Fitting a nanobody to a mixed hydrophobic and charged surface

A site that places greasy side chains beside charges of both signs poses a chemical problem: a binder must cover the hydrophobic surface without leaving nearby polar groups stripped of water and partners. Here, such a site belongs to a bacterial pyridoxamine 5'-phosphate oxidase N-terminal domain-containing protein, and the binder is a nanobody. All structures and binding changes are computational predictions, not measurements.

Target sequence: MTRDQVLEFVKAHPASFMATVDGGEPRVRAMHTALIEPVGLTFCTGVNKDVHRQLVANPSVELAYWDPKTGVQVRVRGEMEHLDDLDLKKRIVNDVFTFLQPVVEQFGYDVLSLFRLAKGTSIVWRAAQGAAPMEVAEF

Starting nanobody: EVQLVESGGGLVQPGGSLRLSCVGSGRYFAFLNVGWYRQAPGQEPEFLARIDFYQYTDYADSVKGRFTISRDLAKSTVYLQMDYLKPEDTAVYYCNAESDEGTETAWGQGTQVTVSS

Backbone model:
Amino acid sequence: MTRDQVLEFVKAHPASFMATVDGGEPRVRAMHTALIEPVGLTFCTGVNKDVHRQLVANPSVELAYWDPKTGVQVRVRGEMEHLDDLDLKKRIVNDVFTFLQPVVEQFGYDVLSLFRLAKGTSIVWRAAQGAAPMEVAEF
Amino acid sequence: EVQLVESGGGLVQPGGSLRLSCVGSGRYFAFLNVGWYRQAPGQEPEFLARIDFYQYTDYADSVKGRFTISRDLAKSTVYLQMDYLKPEDTAVYYCNAESDEGTETAWGQGTQVTVSS
Repeated sequence: MTRDQVLEFVKAHPASFMATVDGGEPRVRAMHTALIEPVGLTFCTGVNKDVHRQLVANPSVELAYWDPKTGVQVRVRGEMEHLDDLDLKKRIVNDVFTFLQPVVEQFGYDVLSLFRLAKGTSIVWRAAQGAAPMEVAEF
Repeated sequence: EVQLVESGGGLVQPGGSLRLSCVGSGRYFAFLNVGWYRQAPGQEPEFLARIDFYQYTDYADSVKGRFTISRDLAKSTVYLQMDYLKPEDTAVYYCNAESDEGTETAWGQGTQVTVSS
């Protein structure tokens, strides 16, 4: 898959499983991809979340996206960029995670944390291809 | 620190409905996973329903279709709507808030629900 094909796959399947590192130990949880754009994959979480602490301490990440209907799995690995961008937080709250509007109204935008995976490596596996090698490409 | 206060329990006839409320404190309550559990005397605690940060819900098979979890972030409140109540739903109901990895947890005091004719 090209970068654009990965972005289109993620638009169709925005729920990810995000793997992170915590003191040398693996952690994983479901993370919804907030923005899927040519600039990269953007995530929004709370500054109190373990994933925030983990990504700040170690930005190494792998995302897994899965389409159970086609049996296609897309993984993207790289390093998260921690973003300090108030306008981007406002855009996500206004356009994507609108349920957060009363939260930021009460407590401000500093309760939110943004991370972006702008580049890395994509790995594609397809059940329909049987024993064929995985597709590895630049993301 | 998160503190949780349940309310809405009481006595109800079979087939009736109740709505439980769990009011959470603190600026980070919205980011915690909130669940409902119940415990009848002499029984193990039972998971009922959970709502996460993204507002996704999950239900135990025993209550699916009868119980509905919802969240009002403006009121810092999670609800459990319980419909078609049966005598076997009689228990103390607890709300719980926890981080994704269970490193931060809070429990409410519990509220009694009694379903009796």

Numbering is sequential along each chain, with no antibody scheme. Each trial mutates the running best, initially the starting nanobody, and is compared with it.

Trial 1 combines F31W in the binding loop CDR1 with S99P in CDR3. Binder F31 rests against target G46, N48, V103, V111 and L112, while S99 grazes target D50. The pair is strongly disfavored by the calculation. W31 keeps those neighbors and adds target K49, and P99 has no stable partner. Crowding by tryptophan or loop strain from proline could be responsible.

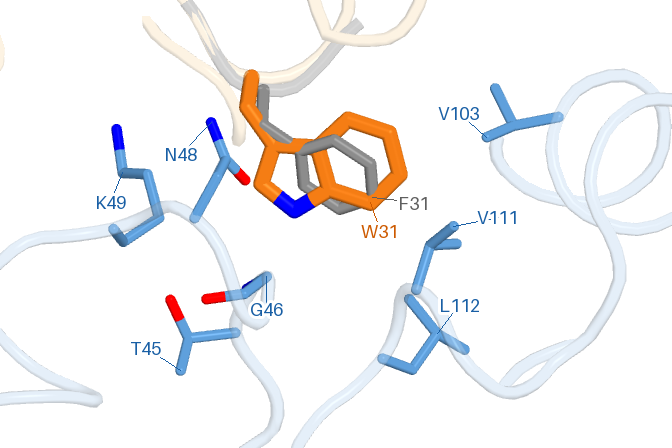
F31W near target N48, V103 and L112, with the old side chain gray, the new one orange and target residues blue. Here and below, any dashes link polar atoms that lie close in one sampled model; only those that persist from model to model count as bonds in the text.

Trial 2 makes Y54L in CDR2, where the tyrosine lies against target M31, H32 and F97 and hydrogen bonds to the H32 backbone. This is expected to reduce affinity sharply. Leucine touches target F97 and F99 but loses M31 and H32, suggesting that hydrophobicity alone is insufficient.

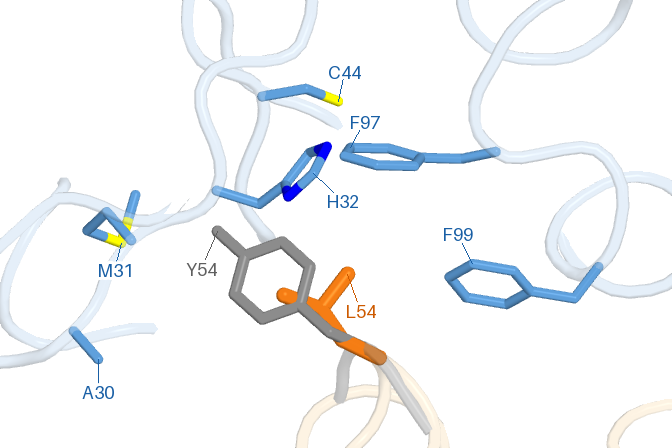
Y54L beside target M31, H32, F97 and F99.

Trial 3 replaces the same ring with a short acid, Y54D. The calculation strongly disfavors it. Aspartate only brushes target A30, probably lacking both the reach and the nonpolar surface to stand in for tyrosine.

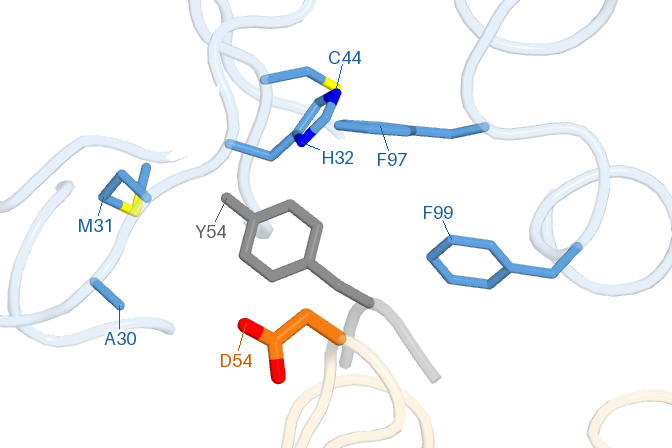
Y54D near target A30, M31, H32 and F97.

In trial 4, Y28H changes a CDR1 tyrosine that touches target V47, N48 and V111. The mutation is expected to enhance affinity and joins the running best. Histidine keeps only N48, while binder Y54 shifts its hydrogen bond to the target C44 backbone and binder Y56 settles against target H32. These contacts do not clearly explain the gain.

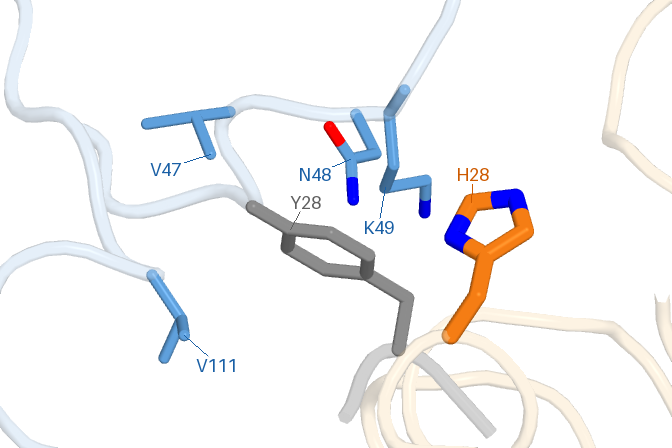
Y28H with target V47, N48, K49 and V111.

Trial 5 uses E101D to shorten a CDR3 acid that forms a salt bridge with target R29 and touches target R27 and D50. It is disfavored by the calculation. D101 hydrogen bonds to target Q54 but loses the bridge and sits near target acids D22 and D50, so it plausibly suffers repulsion with less compensation.

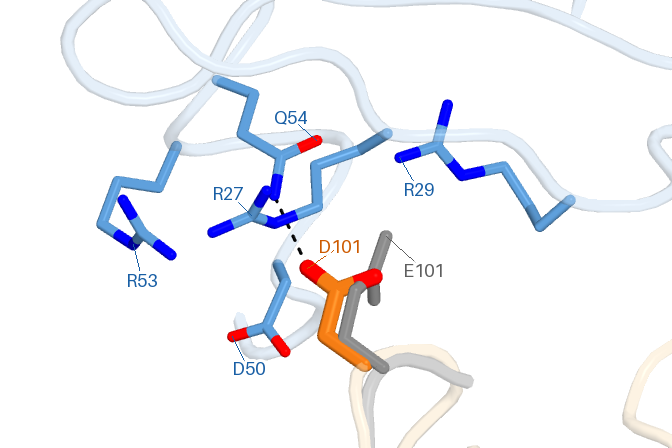
E101D among target R27, R29, D50 and Q54.

Trial 6 pairs F53E in CDR2 with S99D. Binder F53 leans on target L100, and S99 hardly reaches target D50. The calculation favors the pair, and both are carried forward. E53 hydrogen bonds to target T45 and forms a salt bridge with target K49, whereas D99 lies near the like charge of D50. That makes E53 the likelier contributor, though it is not tested alone. Binder Y54 now bonds to the target H32 backbone again.

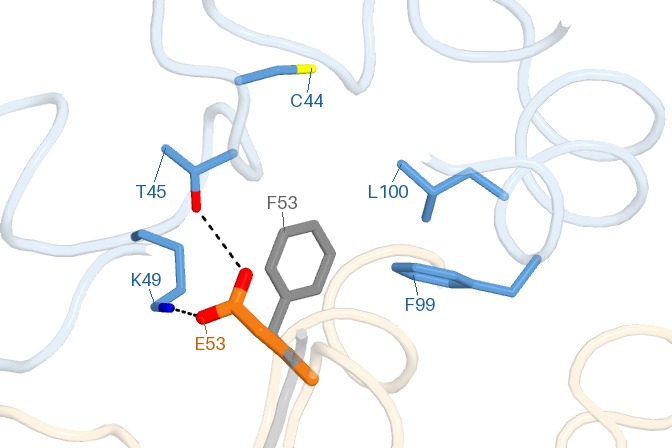
F53E near target T45, K49 and L100.

Trial 7, Y54W, enlarges the ring that meets target M31, H32 and F97. A large reduction in affinity is expected. Tryptophan retains these neighbors but lacks the backbone hydrogen bond, and binder E53 loses its bond to target T45. The bulkier ring may disturb the local polar geometry.

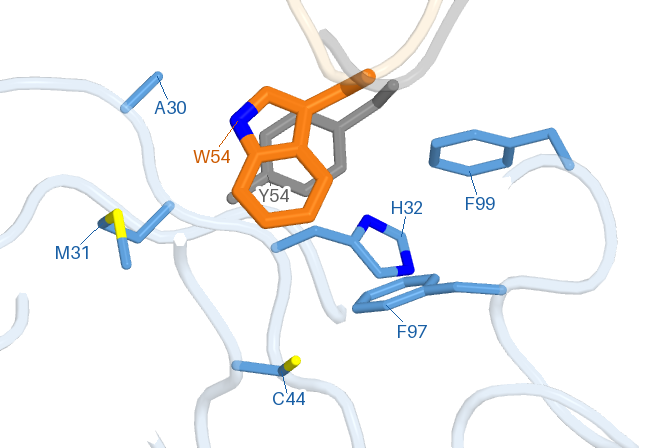
Y54W against target M31, H32 and F97.

Trial 8 trades that same tyrosine for a small alcohol with Y54S. The change is strongly disfavored by the calculation. Serine merely skims target F99, so a hydroxyl seems of little use without the ring that positions it.

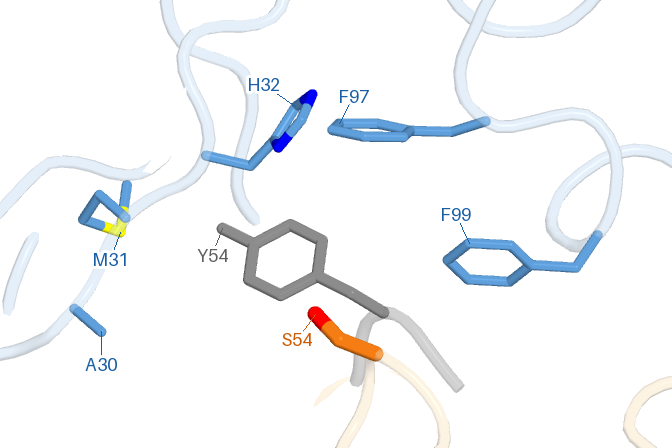
Y54S with target M31, H32, F97 and F99.

Trial 9 restores two starting residues through H28Y and E53F. Binder H28 currently touches target N48 and K49, and E53 engages target T45 and K49. Together the reversions are expected to reduce affinity. Y28 regains target V47 and V111, and F53 meets target F99 and L100, but this hydrophobic contact apparently cannot repay the lost polar interactions.

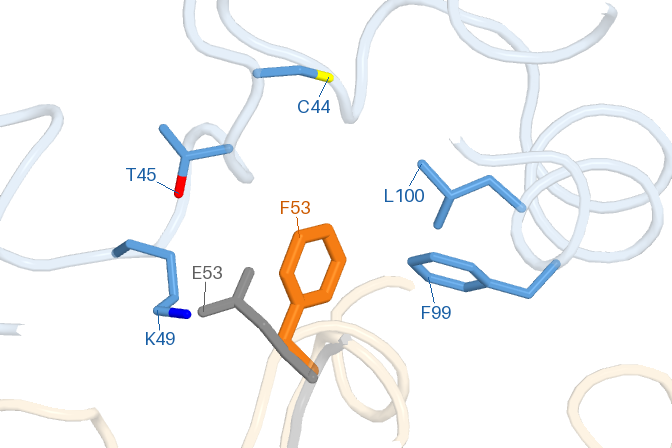
E53F beside target T45, K49, F99 and L100.

Trial 10 makes Y54R and Y56L in CDR2, replacing the ring on target M31, H32 and F97 and another that just reaches H32. The calculation disfavors this heavily. R54 touches target H32 and F99 without the backbone bond, and L56 finds no lasting partner. Given the earlier substitutions, losing Y54 may be explanation enough.

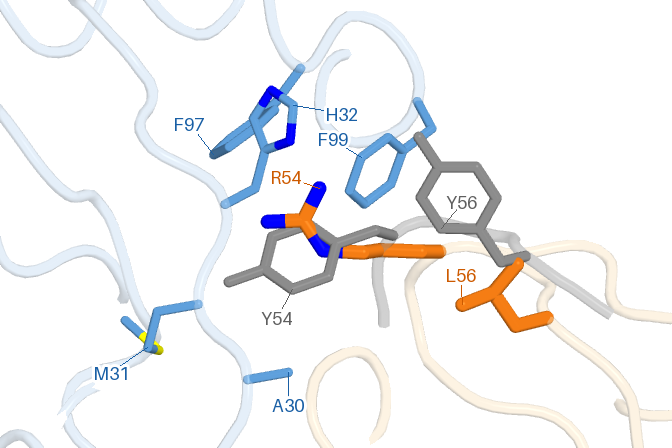
Y54R and Y56L near target M31, H32, F97 and F99.

In trial 11, E53F and D100H replace two acids that pair with target K49; E53 also bonds to target T45, and D100 touches target R29. Reduced affinity is expected. F53 lies on target F99 and L100 and H100 stays against R29, but both salt bridges disappear, which is the likely cost.

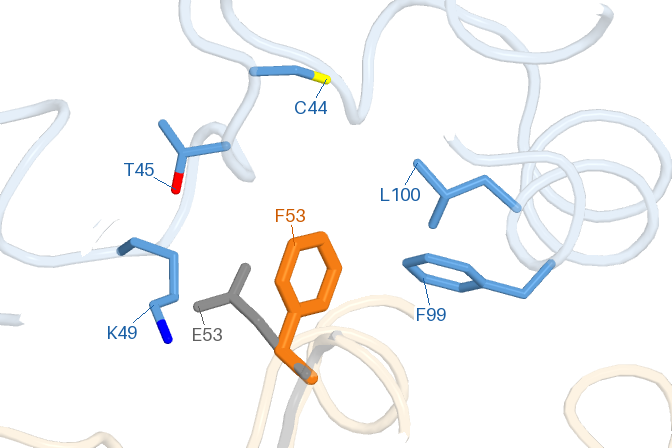
E53F among target T45, K49, F99 and L100.

Trial 12 combines R27Y in CDR1 with D100N. Binder R27 hydrogen bonds to target N48 and lies along target F107 and V111, while D100 meets target R29 and K49. The combination is disfavored by the calculation. Y27 keeps its neighbors without the hydrogen bond, and N100 exchanges the salt bridge for a bond to the target A30 backbone. Either loss could matter.

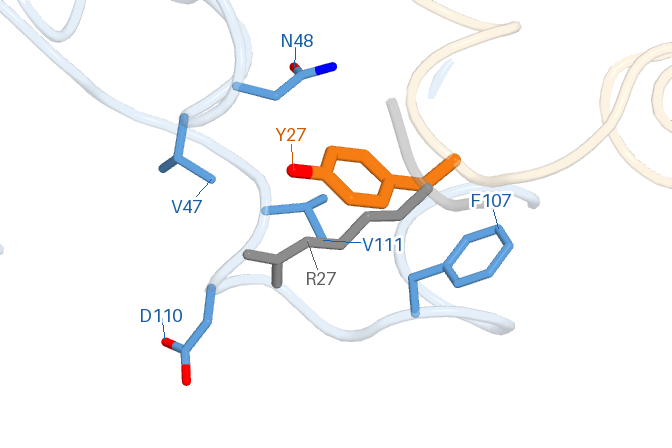
R27Y alongside target N48, F107 and V111.

Trial 13, Y54G, removes the side chain that contacts target M31, H32 and F97. This is expected to reduce affinity greatly. Glycine makes only glancing contact with target F99, presumably leaving a gap and perhaps loosening the loop.

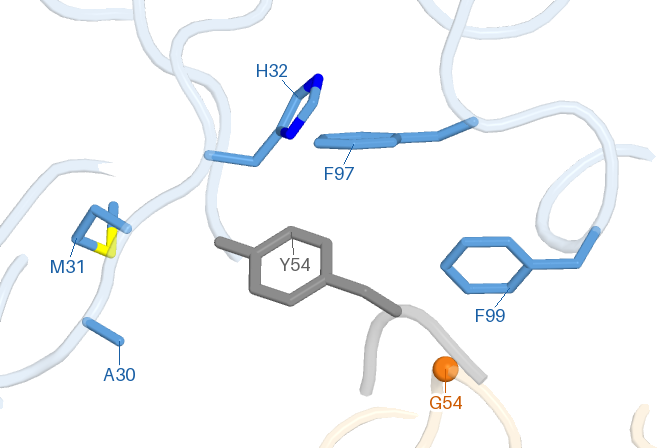
Y54G near target M31, H32, F97 and F99.

Trial 14 introduces two amides, R27N and Y54Q, where the arginine meets target N48, F107 and V111 and the tyrosine meets target M31, H32 and F97. The calculation strongly disfavors the result. N27 preserves the arginine's contacts, while Q54 retains only packing against H32, pointing to position 54 as the probable cause.

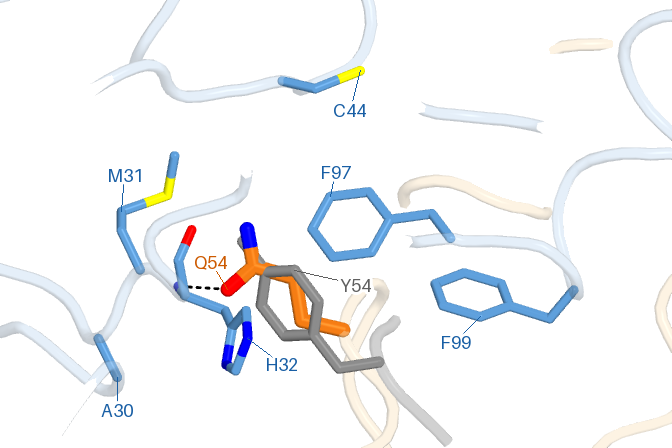
Y54Q beside target M31, H32 and F97.

Trial 15 gives those same two positions hydrophobic residues, R27L and Y54F. The pair is expected to reduce affinity substantially. L27 keeps target F107 and V111 but cannot bond to N48. F54 keeps the tyrosine's packing without its backbone bond, and binder E53 lets go of target T45. This hints that the hydroxyl matters, although R27L clouds the comparison.

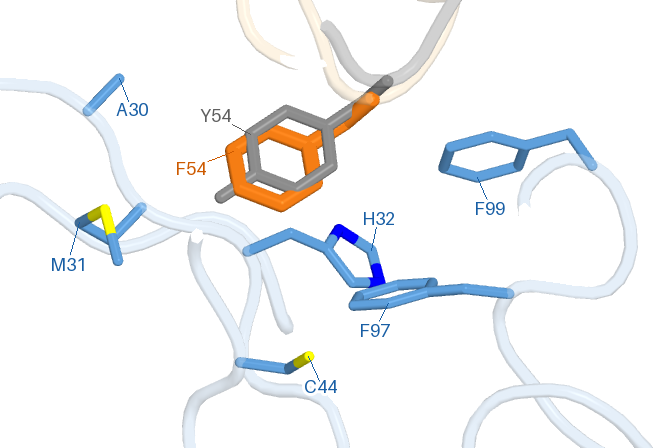
Y54F with target M31, H32, C44 and F97.

Trial 16 tests R27Q with E101H. Binder R27 contacts target N48, F107 and V111, and E101 pairs with target R29 beside target D50. Affinity is expected to stay about the same, and the running best stands. Q27 holds F107 and V111, while H101 rests on target R27 and R29 and bonds to the target V28 backbone, possibly offsetting the lost salt bridge.

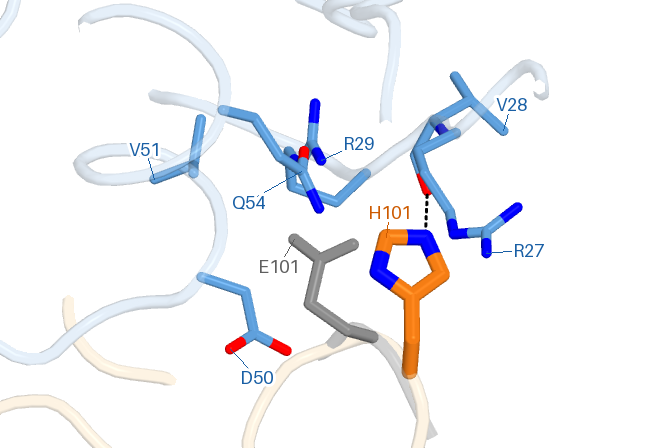
E101H near target R27, V28, R29 and D50.

Trial 17 makes T103S and E104K in CDR3. Binder T103 hydrogen bonds to target D50, and E104 has no regular partner. The pair is favored by the calculation and enters the running best. S103 preserves the hydrogen bond, while K104 forms a salt bridge with D50, lies against target N48 and bonds to its backbone. The new charge pairing probably drives the gain, though neither mutation is isolated.

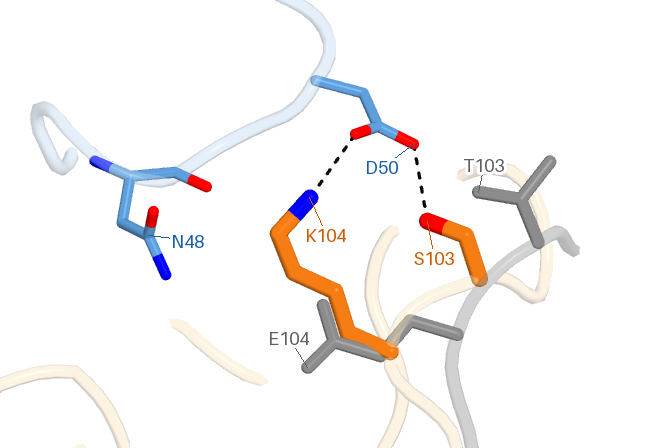
E104K and T103S beside target N48 and D50.

Trial 18 combines Y54W with S103G, changing the ring on target M31, H32 and F97 and the hydroxyl bonded to target D50. The calculation strongly disfavors it. W54 keeps the packing, G103 loses D50, and binder E53 again loses its bond to target T45. Trial 7 suggests that tryptophan could account for much of the penalty.

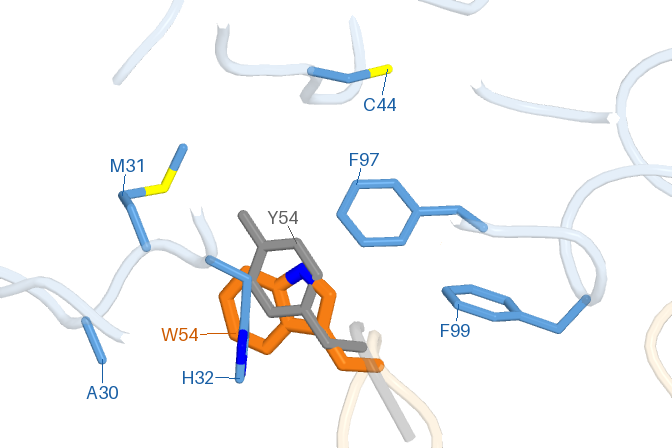
Y54W among target M31, H32 and F97.

The overall best design comes from trial 17 and carries Y28H, F53E, S99D, T103S and E104K. Together these are expected to enhance affinity greatly over the start, and the interface is predicted with confidence.

Final nanobody: EVQLVESGGGLVQPGGSLRLSCVGSGRHFAFLNVGWYRQAPGQEPEFLARIDEYQYTDYADSVKGRFTISRDLAKSTVYLQMDYLKPEDTAVYYCNAEDDEGSKTAWGQGTQVTVSS

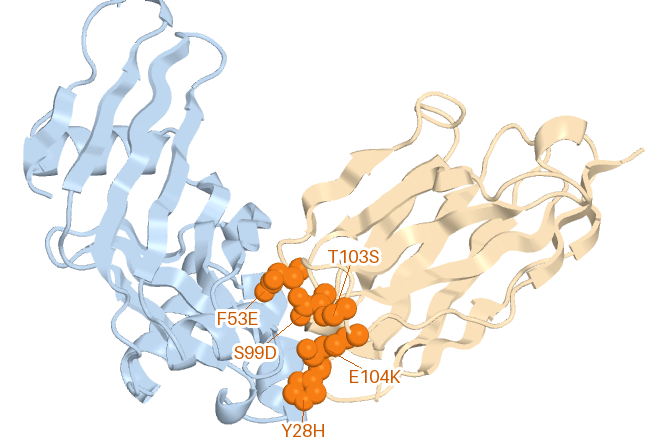
The final complex, with the target pale blue, the binder pale orange and side chains that differ from the start as orange spheres.

Above all, the predictions favor tyrosine at binder position 54, against target M31, H32 and F97. Every design that replaces it fares far worse, even with another aromatic ring. Its size and hydroxyl may both count, although its backbone hydrogen bond varies between models and is absent from the final one. Binder F31 covers target L100, V103, V111 and L112, with binder A30 and framework L73 also meeting V103. At binder position 28, histidine is preferred to tyrosine.

Around the charged patch, the predictions favor complementary partners: acids at binder positions 53 and 100 for target K49, and a hydroxyl at 103 with lysine at 104 for target D50. Binder position 101 seems to need enough reach to meet target R29, as glutamate and histidine do. The calculation argues against shortening that residue to aspartate, combining F31W with S99P, or giving up the salt bridges to target K49 for more hydrophobic contact.